The most distinctive feature of this site is a tryptophan on a helix of the target, a broad aromatic surface with greasy neighbours on one side and acidic ones on the other. The target is a RelE/ParE family toxin from a type II toxin-antitoxin system of Methylococcaceae, and the binder is a nanobody. Everything here, structures and binding outcomes alike, was computed from predicted interfaces; nothing was measured in the laboratory.

Target sequence: MNWSVQIKEKAVKSLAKINRKDAETIWHFLENELPTMENPRQKGKALVVEFRGMWRYRIGDYRIICEIQDQKVTVMVIEVEHRSKVYKLH
Starting nanobody: QVQLVESGGGLVQPGGSLRLSCAASGFISGMGLWSWVRQAPGEGFEWVSSIIGKLKVSDGDSAKGRFTTSRDDAKNTLYLQMSNLQPEDTGVYYCATGTVGDDGLEPDSWGQGTQVTVSS

This is the structural model for those sequences.
């Protein structure tokens, strides 16, 4: 079963600011690897506390924050950021 | 500059289906946005759907999931499969390329549009 992978404008803007080589690696993961996973939770880690209900994947120095929507068979890419960034929700 | 030509519009009854095509002449970057945008008579533009690479952009989906967008790179063509059409879907449908800017989706190039009319 293939998963639909969709992306928010915010994440597209973030990817456009990343150097070409790293962005291409992230795009390859999003377009070719993630959709073909039988279970999208087989890689990555659940985010807790600040991002309860979210999932993340690590690609190089970046993390890809996603929402996995099981009923829609969809992975929504919410944000892409450098893994050293501290992220706070209000 | 890319030239875009839409086709496939027409008159259809409520609940019906249409498939729109947008043929591009020229190169479209795999990282460029390729979008469907519509305009009802006397109204502003609404984003229908956008893709970048192989991924659907979730923002700007005025059809709320009723339409499916796909691209065929071999034919350099973007498709919009419309289903369960309703009178409020009536309008001119444009194909556009562009980027995500400060205020959201920003088109650089537009086609001439194709008319979709949904009425009984």
């Amino acid at each position: 079963m293939n998963w639909s992978v969709q992306i928010k404008e915010k994440a597209v803007k973030s990817l456009a600011k990343i150097n070409r080589k790293d962005a291409e690696t992230i795009w390859h993961f999003l377009e070719n690897e993630l959709p073909t996973m039988e279970n999208p939770r087989q890689k990555g880690k659940a985010l807790v506390v600040e991002f309860r209900g979210m999932w993340r994947y690590r690609i190089g120095d970046y993390r890809i924050i996603c929402e996995i929507q099981d009923q829609k068979v969809t992975v929504m890419v919410i944000e892409v950021e450098h893994r050293s960034k501290v992220y706070k929700l209000h | 500059q890319v030239q875009l030509v839409e086709s496939g519009g027409g008159l259809v009854q409520p609940g019906g289906s249409l498939r729109l095509s947008c043929a591009a002449s020229g190169f479209i970057s795999g990282m460029g946005l390729w979008s469907w945008v519509r305009q009802a008579p006397g109204e502003g533009f609404e984003w229908v759907s956008s893709i970048i690479g192989k991924l659907k952009v979730s923002d700007g989906d005025s059809a709320k999931g009723r339409f499916t967008t796909s691209r065929d790179d071999a034919k350099n063509t973007l498709y919009l499969q419309m289903s369960n059409l309703q009178p409020e879907d009536t309008g001119v449908y444009y194909c556009a390329t562009g980027t995500v800017g400060d205020d959201g989706l920003e088109p650089d190039s537009w086609g001439q549009g194709t008319q979709v009319t949904v009425s009984s």

Residues are numbered sequentially along each chain as shown, not by an antibody scheme. The tryptophan is Trp27. In the starting model, the binder's Met31 (CDR1), Ile52 and Leu55 (both CDR2) lay against it. Leu55 also reached the target's Val5, Ile7, Leu30 and Glu31. The CDR2 backbone ran beside the strand carrying Ile7, and Val100 in CDR3 covered Val12 and Lys13 on the helix. Each round was compared with the best design so far, the reference.

**Round 1: positions 56 and 58**

The changes were lysine 56 to arginine and serine 58 to threonine, both in CDR2. Lys56 had rested on the target's Gln6, Ser58 had rested on Met76, and both had paired through their backbones with Ile7. If you make these two changes in this binder, binding to the target is predicted to go down, and the reference stayed as it was. Neither new side chain could be placed reliably, so the model offered no contact to explain the drop. Both replacements are chemically conservative, which makes it harder still to account for.

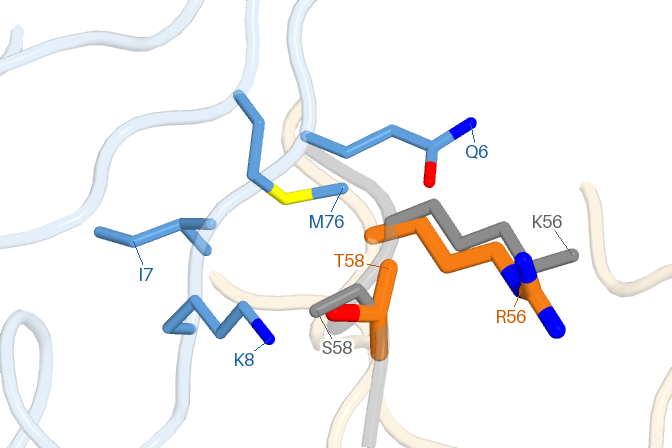
Close-up of serine 58 to threonine and lysine 56 to arginine, with the old side chains in gray, the new ones in orange and the target's Gln6, Ile7, Lys8 and Met76 in blue. Throughout, dashed lines are the polar contacts of just the one model drawn; the text follows the consensus of the predictions, so the two can differ.

**Round 2: positions 55 and 59**

The changes were leucine 55 to histidine and aspartate 59 to asparagine. Leu55 had filled the greasy patch around Ile7, Trp27 and Leu30. Asp59 had sat against Lys8 and Glu9, its side chain hydrogen-bonded to the backbone of Glu9 despite the like charge there. After both changes, the binder was predicted to hold on to the target much more loosely than the reference did, so neither was kept. The new contacts could not be modelled with confidence. Histidine is more polar than leucine, a likely poor match for that patch.

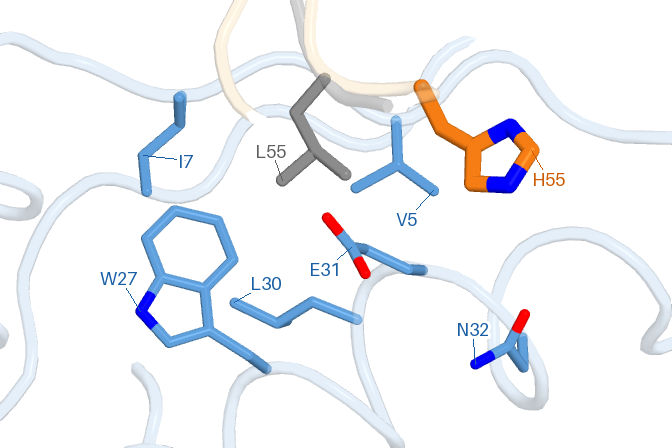
Close-up of leucine 55 to histidine, laid onto the earlier design's pose, with the target's Val5, Ile7, Trp27, Leu30, Glu31 and Asn32.

**Round 3: positions 58, 102 and 104**

The changes were serine 58 to phenylalanine in CDR2, and aspartate 102 to asparagine and glycine 104 to threonine in CDR3. Ser58 had touched Met76 and paired with the backbone of Ile7, while Asp102 and Gly104 had only grazed Lys13 and Glu9. Once the three changes were made, the interaction with the target was predicted to be severely undermined, and the reference stood. No reliable new contacts emerged. Phenylalanine is far larger than serine, and its bulk may not have fitted beside the strand.

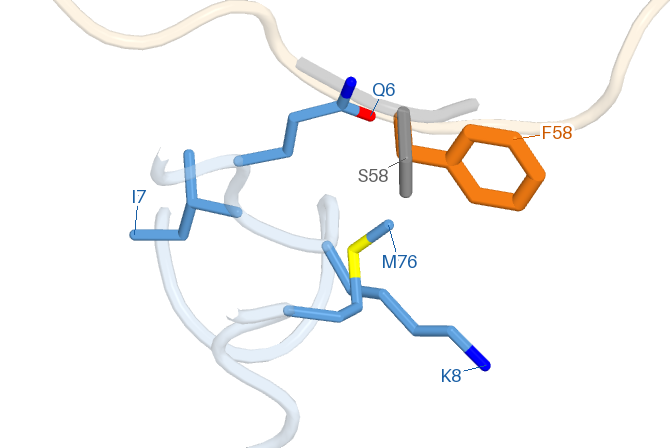
Close-up of serine 58 to phenylalanine, with the target's Gln6, Ile7, Lys8 and Met76.

**Round 4: positions 53, 59 and 104**

The changes were glycine 53 to arginine, aspartate 59 to asparagine and glycine 104 to proline. Gly53 had brushed Glu31, Asp59 had held the backbone of Glu9 and rested on Lys8, and Gly104 had skimmed Glu9. Predicted outcome for the three together: no real change in affinity, so the reference was retained. Arg53 formed salt bridges with the target's Glu24 and Glu31 and lay on Trp27. Asn59 kept a hydrogen bond to Glu9, and Val57 came to rest on that residue too. Against this, Met31 left Trp27, Val100 left Lys13, and Pro104 found no lasting partner. The new charge pairing was probably offset by those losses.

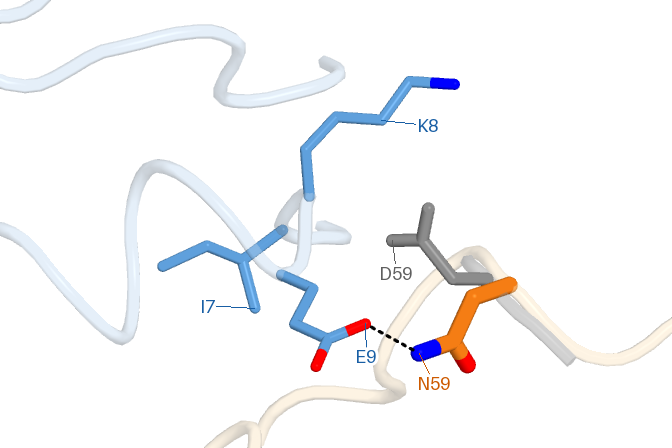
Close-up of aspartate 59 to asparagine, with the target's Ile7, Lys8 and Glu9.

**Round 5: positions 57 and 100**

The changes were valine 57 to tryptophan in CDR2 and valine 100 to tyrosine in CDR3. Val57 had made slight contact with Ile7 and Glu9, and Val100 had covered Val12 and Lys13. If you make both changes in this binder, binding to the target is predicted to go down sharply, and the reference was unchanged. The model could not settle either aromatic ring. Both replacements are much bulkier than valine, so crowding is a reasonable suspicion.

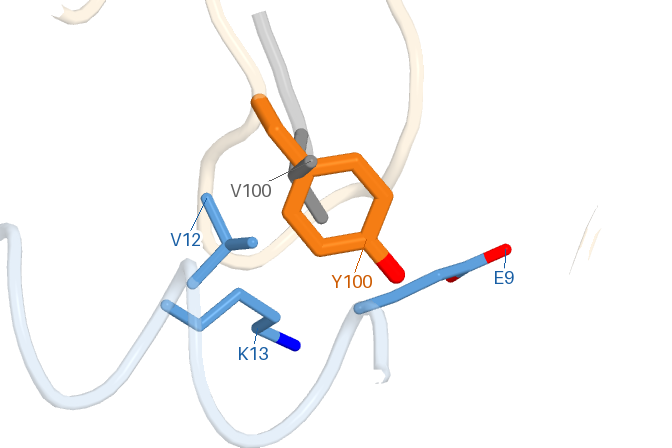
Close-up of valine 100 to tyrosine, laid onto the earlier design's pose, with the target's Glu9, Val12 and Lys13.

**Round 6: positions 31 and 105**

The changes were methionine 31 to isoleucine in CDR1 and leucine 105 to valine in CDR3. Met31 had lain against Trp27, and Leu105 had lightly touched Glu9. After these changes, the binder was predicted to hold on to the target more loosely than the reference did, and both were dropped. No dependable contacts could be assigned to the new residues. Both stayed greasy but became shorter, so reduced reach is one possible cause.

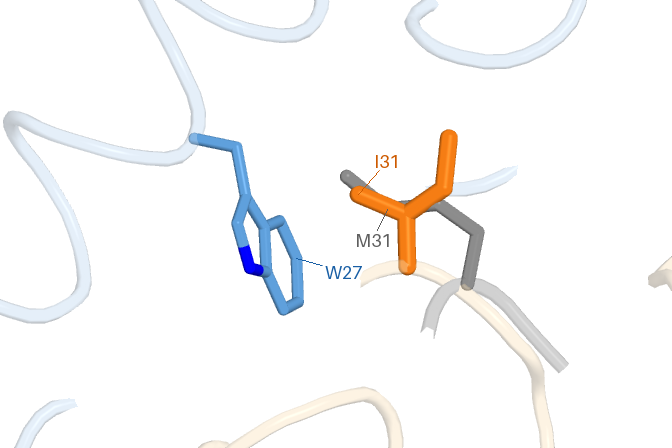
Close-up of methionine 31 to isoleucine, with the target's Trp27.

**Round 7: positions 55, 100 and 101**

The changes were leucine 55 to isoleucine, valine 100 to isoleucine and glycine 101 to phenylalanine. Leu55 had filled the patch around Trp27, Val100 had covered Val12 and Lys13, and Gly101 had barely met Lys13. Once the three changes were made, the interaction with the target was predicted to be strengthened, and all three were carried into a new reference. Ile55 kept every earlier contact and added Gln6. Ile100 kept Val12 but not Lys13, while Leu105 gained Val12. Phe101 lay across Ala16, Arg20 and Ala23, and this new greasy surface on the helix probably helped, though the three changes were not separated.

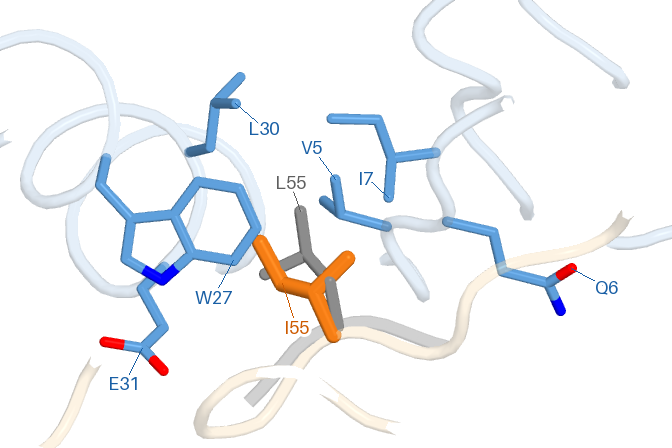
Close-up of leucine 55 to isoleucine, with the target's Val5, Gln6, Ile7, Trp27, Leu30 and Glu31.

**Round 8: positions 55, 56 and 101**

The changes were isoleucine 55 to tyrosine, lysine 56 to arginine and phenylalanine 101 to tryptophan. Ile55 had sat among Val5, Ile7, Trp27 and Leu30, Lys56 had paired with the backbone of Ile7, and Phe101 had covered Ala16, Arg20 and Ala23. Predicted outcome for the set: a large loss of affinity, with the reference left in place. None of the three new residues could be positioned with confidence. Tyrosine and tryptophan are both larger than what they replaced, and may have been too big for their places.

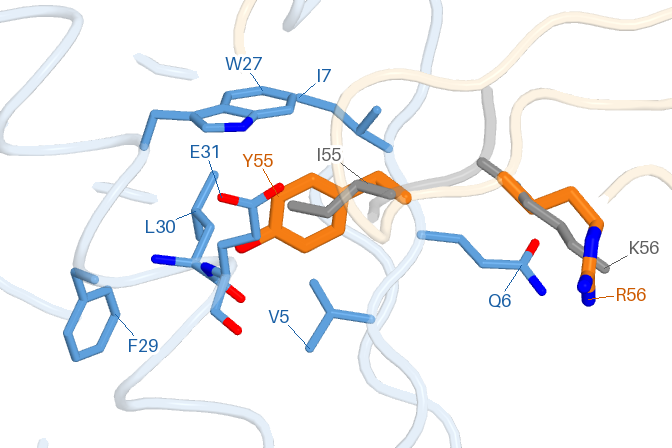
Close-up of isoleucine 55 to tyrosine and lysine 56 to arginine, laid onto the earlier design's pose, with the target's Val5, Gln6, Ile7, Trp27, Phe29, Leu30 and Glu31.

**Round 9: positions 30, 58 and 99**

The changes were glycine 30 to leucine in CDR1, serine 58 to threonine in CDR2 and threonine 99 to aspartate in CDR3. Gly30 had grazed Trp27 and Glu31, Ser58 had touched Met76 and paired with the backbone of Ile7, and Thr99 had no settled partner. If you make these changes in this binder, binding to the target is predicted to go up, and all three joined the reference. Leu30 still only grazed its neighbours. Thr58 kept its contacts and added Gln6, and Val57 reached Val12. Asp99 formed a salt bridge with the target's Arg20, and that pairing of opposite charges is the likeliest contributor, though not an isolated one.

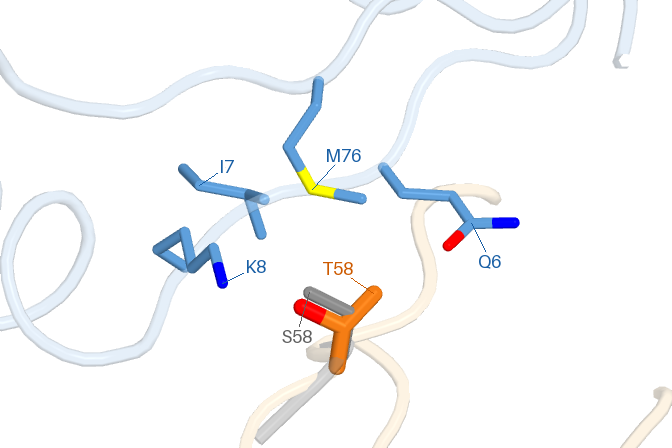
Close-up of serine 58 to threonine, with the target's Gln6, Ile7, Lys8 and Met76.

**Round 10: positions 56 and 106**

The changes were lysine 56 to arginine and glutamate 106 to glycine, the latter in CDR3. Lys56 had paired with the backbone of Ile7, and Glu106 had no steady contact with the target. After both changes, the binder was predicted to hold on to the target far more loosely than the reference did, so neither was adopted. Arg56 kept the backbone pairing and Gly106 touched nothing. The only listed loss was Leu105 against Glu9, which seems too little to explain so large a fall.

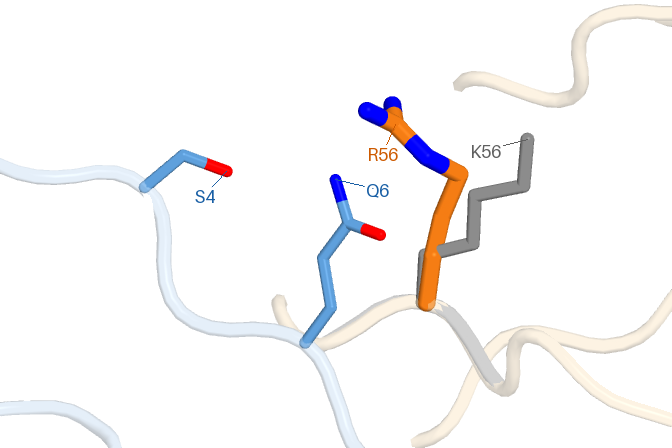
Close-up of lysine 56 to arginine, with the target's Ser4 and Gln6.

**Round 11: positions 59, 99 and 100**

The changes were aspartate 59 to valine, aspartate 99 to asparagine and isoleucine 100 to leucine. Asp59 had rested on Lys8 and Glu9, Asp99 had formed the salt bridge with Arg20, and Ile100 had covered Val12 and Ala16. Once these changes were made, the interaction with the target was predicted to be undermined, and the reference held. Val59 and Asn99 made only slight contact, Leu100 lost Val12, and Thr58 gave up Gln6 and Met76 while its backbone paired with Glu9. Uncharged asparagine cannot replace the salt bridge, which probably contributed.

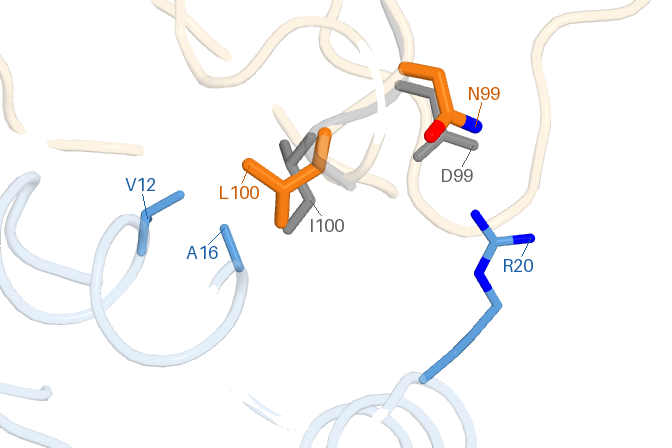
Close-up of isoleucine 100 to leucine and aspartate 99 to asparagine, with the target's Val12, Ala16 and Arg20.

**Round 12: positions 52 and 57**

The changes were isoleucine 52 to methionine and valine 57 to tyrosine, both in CDR2. Ile52 had lain on Val12 and Trp27, and Val57 on Ile7, Glu9 and Val12. Predicted outcome for the pair: a large loss of affinity, and the reference remained. Met52 kept both partners, while Tyr57 kept Glu9 and Val12 but lost Ile7. Those contacts hardly account for the size of the drop.

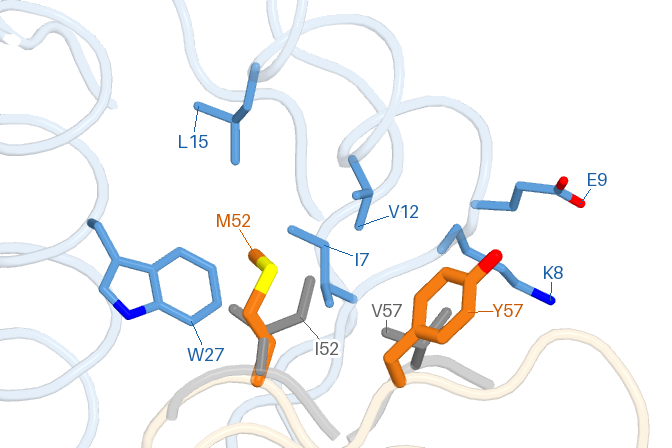
Close-up of valine 57 to tyrosine and isoleucine 52 to methionine, with the target's Ile7, Lys8, Glu9, Val12, Leu15 and Trp27.

**Round 13: positions 56 and 103**

The changes were lysine 56 to arginine and aspartate 103 to arginine, the latter in CDR3. Lys56 had paired with the backbone of Ile7, and Asp103 had no steady target contact. If you make both changes in this binder, binding to the target is predicted to go up, and both were carried forward. Arg56 kept its pairing, Arg103 still touched nothing steadily, and Val57 lost Val12. The contacts therefore do not explain the gain.

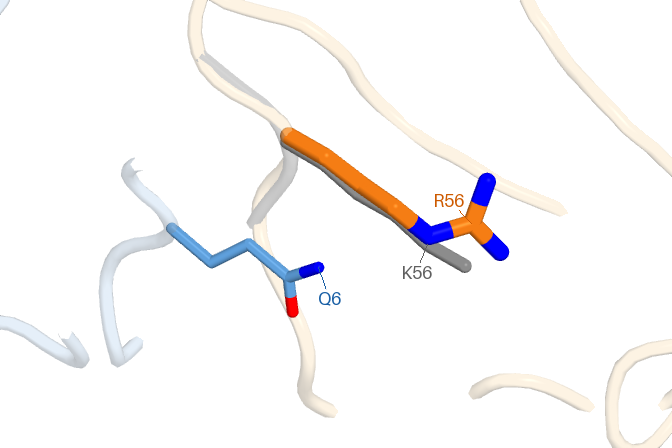
Close-up of lysine 56 to arginine, with the target's Gln6.

**Round 14: positions 52, 58 and 59**

The changes were isoleucine 52 to valine, threonine 58 to aspartate and aspartate 59 to valine. Ile52 had covered Val12 and Trp27, Thr58 had touched Gln6 and Met76 and paired with the backbone of Ile7, and Asp59 had held the backbone of Glu9 and rested on Lys8. After these changes, the binder was predicted to hold on to the target about as tightly as the reference did, so the reference was kept. Val52 kept only Trp27. Asp58 gained a salt bridge with Lys8, keeping Met76 and the Ile7 pairing. Val59 rested on Glu9 alone, Arg56 met Gln6, and Val57 regained Ile7 and Val12. The new salt bridge may have made up for the lost hydrogen bond.

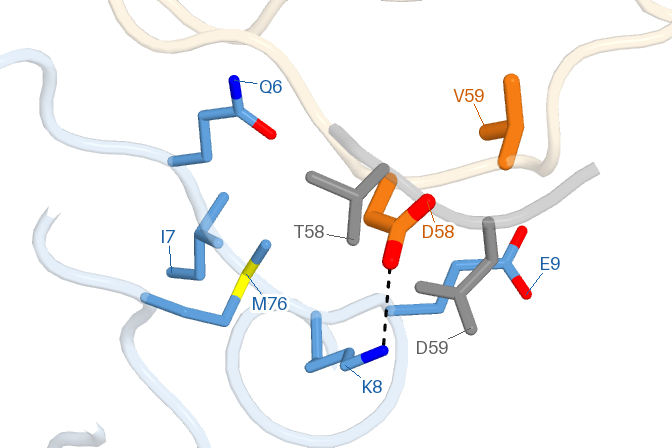
Close-up of threonine 58 to aspartate and aspartate 59 to valine, with the target's Gln6, Ile7, Lys8, Glu9 and Met76.

**Round 15: positions 55, 101 and 105**

The changes were isoleucine 55 to valine, phenylalanine 101 to arginine and leucine 105 to phenylalanine. Ile55 had filled the patch around Trp27, Phe101 had covered Ala16, Arg20 and Ala23, and Leu105 had lain on Glu9, Val12 and Lys13. Once these changes were made, the interaction with the target was predicted to be badly undermined, and none was kept. Val55 lost Val5, Leu30 and Glu31, while Phe105 kept its partners. Arg101 bonded to the backbone of Ile18 but crowded Arg20, and the Asp99 salt bridge disappeared. Placing like charges together there was probably costly.

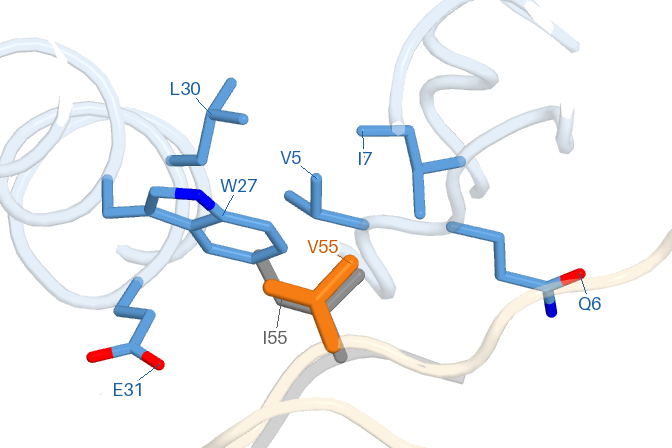
Close-up of isoleucine 55 to valine, with the target's Val5, Gln6, Ile7, Trp27, Leu30 and Glu31.

**Round 16: positions 31, 100 and 105**

The changes were methionine 31 to glutamine, isoleucine 100 to serine and leucine 105 to aspartate. Met31 had covered Ala23, Glu24 and Trp27, Ile100 had lain on Val12 and Ala16, and Leu105 on Glu9, Val12 and Lys13. Predicted outcome for the three: a large loss of affinity, and the reference was unchanged. No new contacts could be modelled reliably. Three greasy side chains had become polar or charged, which probably suited this largely greasy surface poorly.

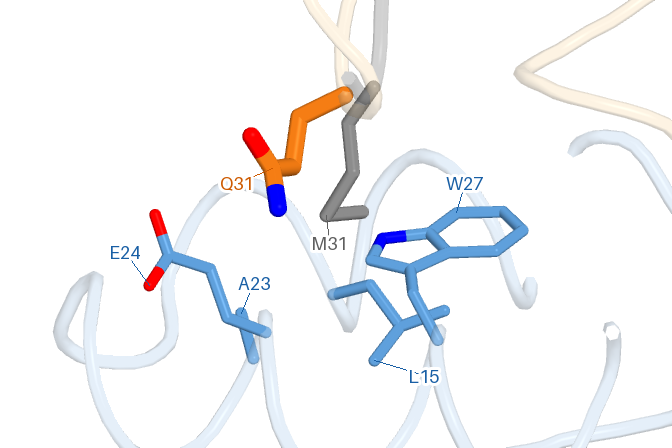
Close-up of methionine 31 to glutamine, with the target's Leu15, Ala23, Glu24 and Trp27.

**The final design**

The best design was the reference set in round 13, carrying the changes from rounds 7, 9 and 13. It was predicted to bind far better than the starting nanobody, with moderate confidence in its modelled interface.

Final nanobody: QVQLVESGGGLVQPGGSLRLSCAASGFISLMGLWSWVRQAPGEGFEWVSSIIGKIRVTDGDSAKGRFTTSRDDAKNTLYLQMSNLQPEDTGVYYCATGDIFDRGLEPDSWGQGTQVTVSS

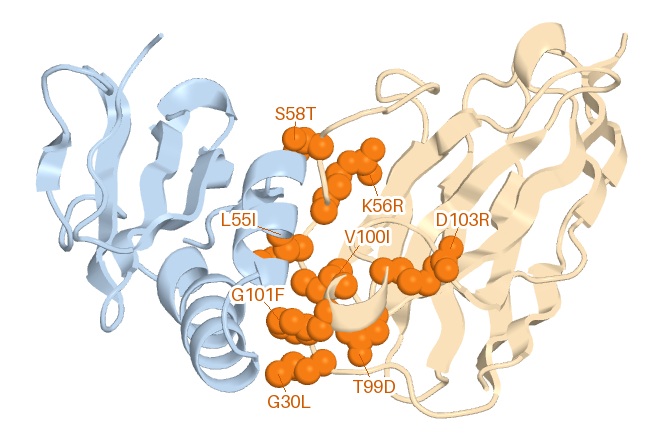
The whole final complex, with the target in pale blue, the binder in pale orange and the side chains that differ from the start as orange spheres.

**What this target wants from a binder**

The predictions favor a greasy core around Trp27. Position 55 carries much of it and appears to want a mid-sized aliphatic side chain: isoleucine sat in the best design, while sets containing histidine, tyrosine or valine there all fell far behind. Methionine at 31 and isoleucine or valine at 52 also suit Trp27.

Along the helix, the predictions favor isoleucine at 100, phenylalanine at 101 and leucine at 105. Sets that put a polar or charged residue at any of these did much worse, as did those with tyrosine at 100 or tryptophan at 101. Aspartate at 99 is worth keeping for its salt bridge with Arg20, and a positive charge beside that arginine is best avoided.

Next to the strand, the backbone pairing with Ile7 should be preserved. Small side chains look safest at 57, and threonine or aspartate was accepted at 58, where phenylalanine was not. Aspartate 59 bonds to the Glu9 backbone, yet asparagine and valine each appeared once without overall loss, so it seems useful rather than essential. Arginine at 56 appeared in both losing and winning sets, so its own effect remains open. Since most changes were tried together, these preferences are best read as leads to test one at a time.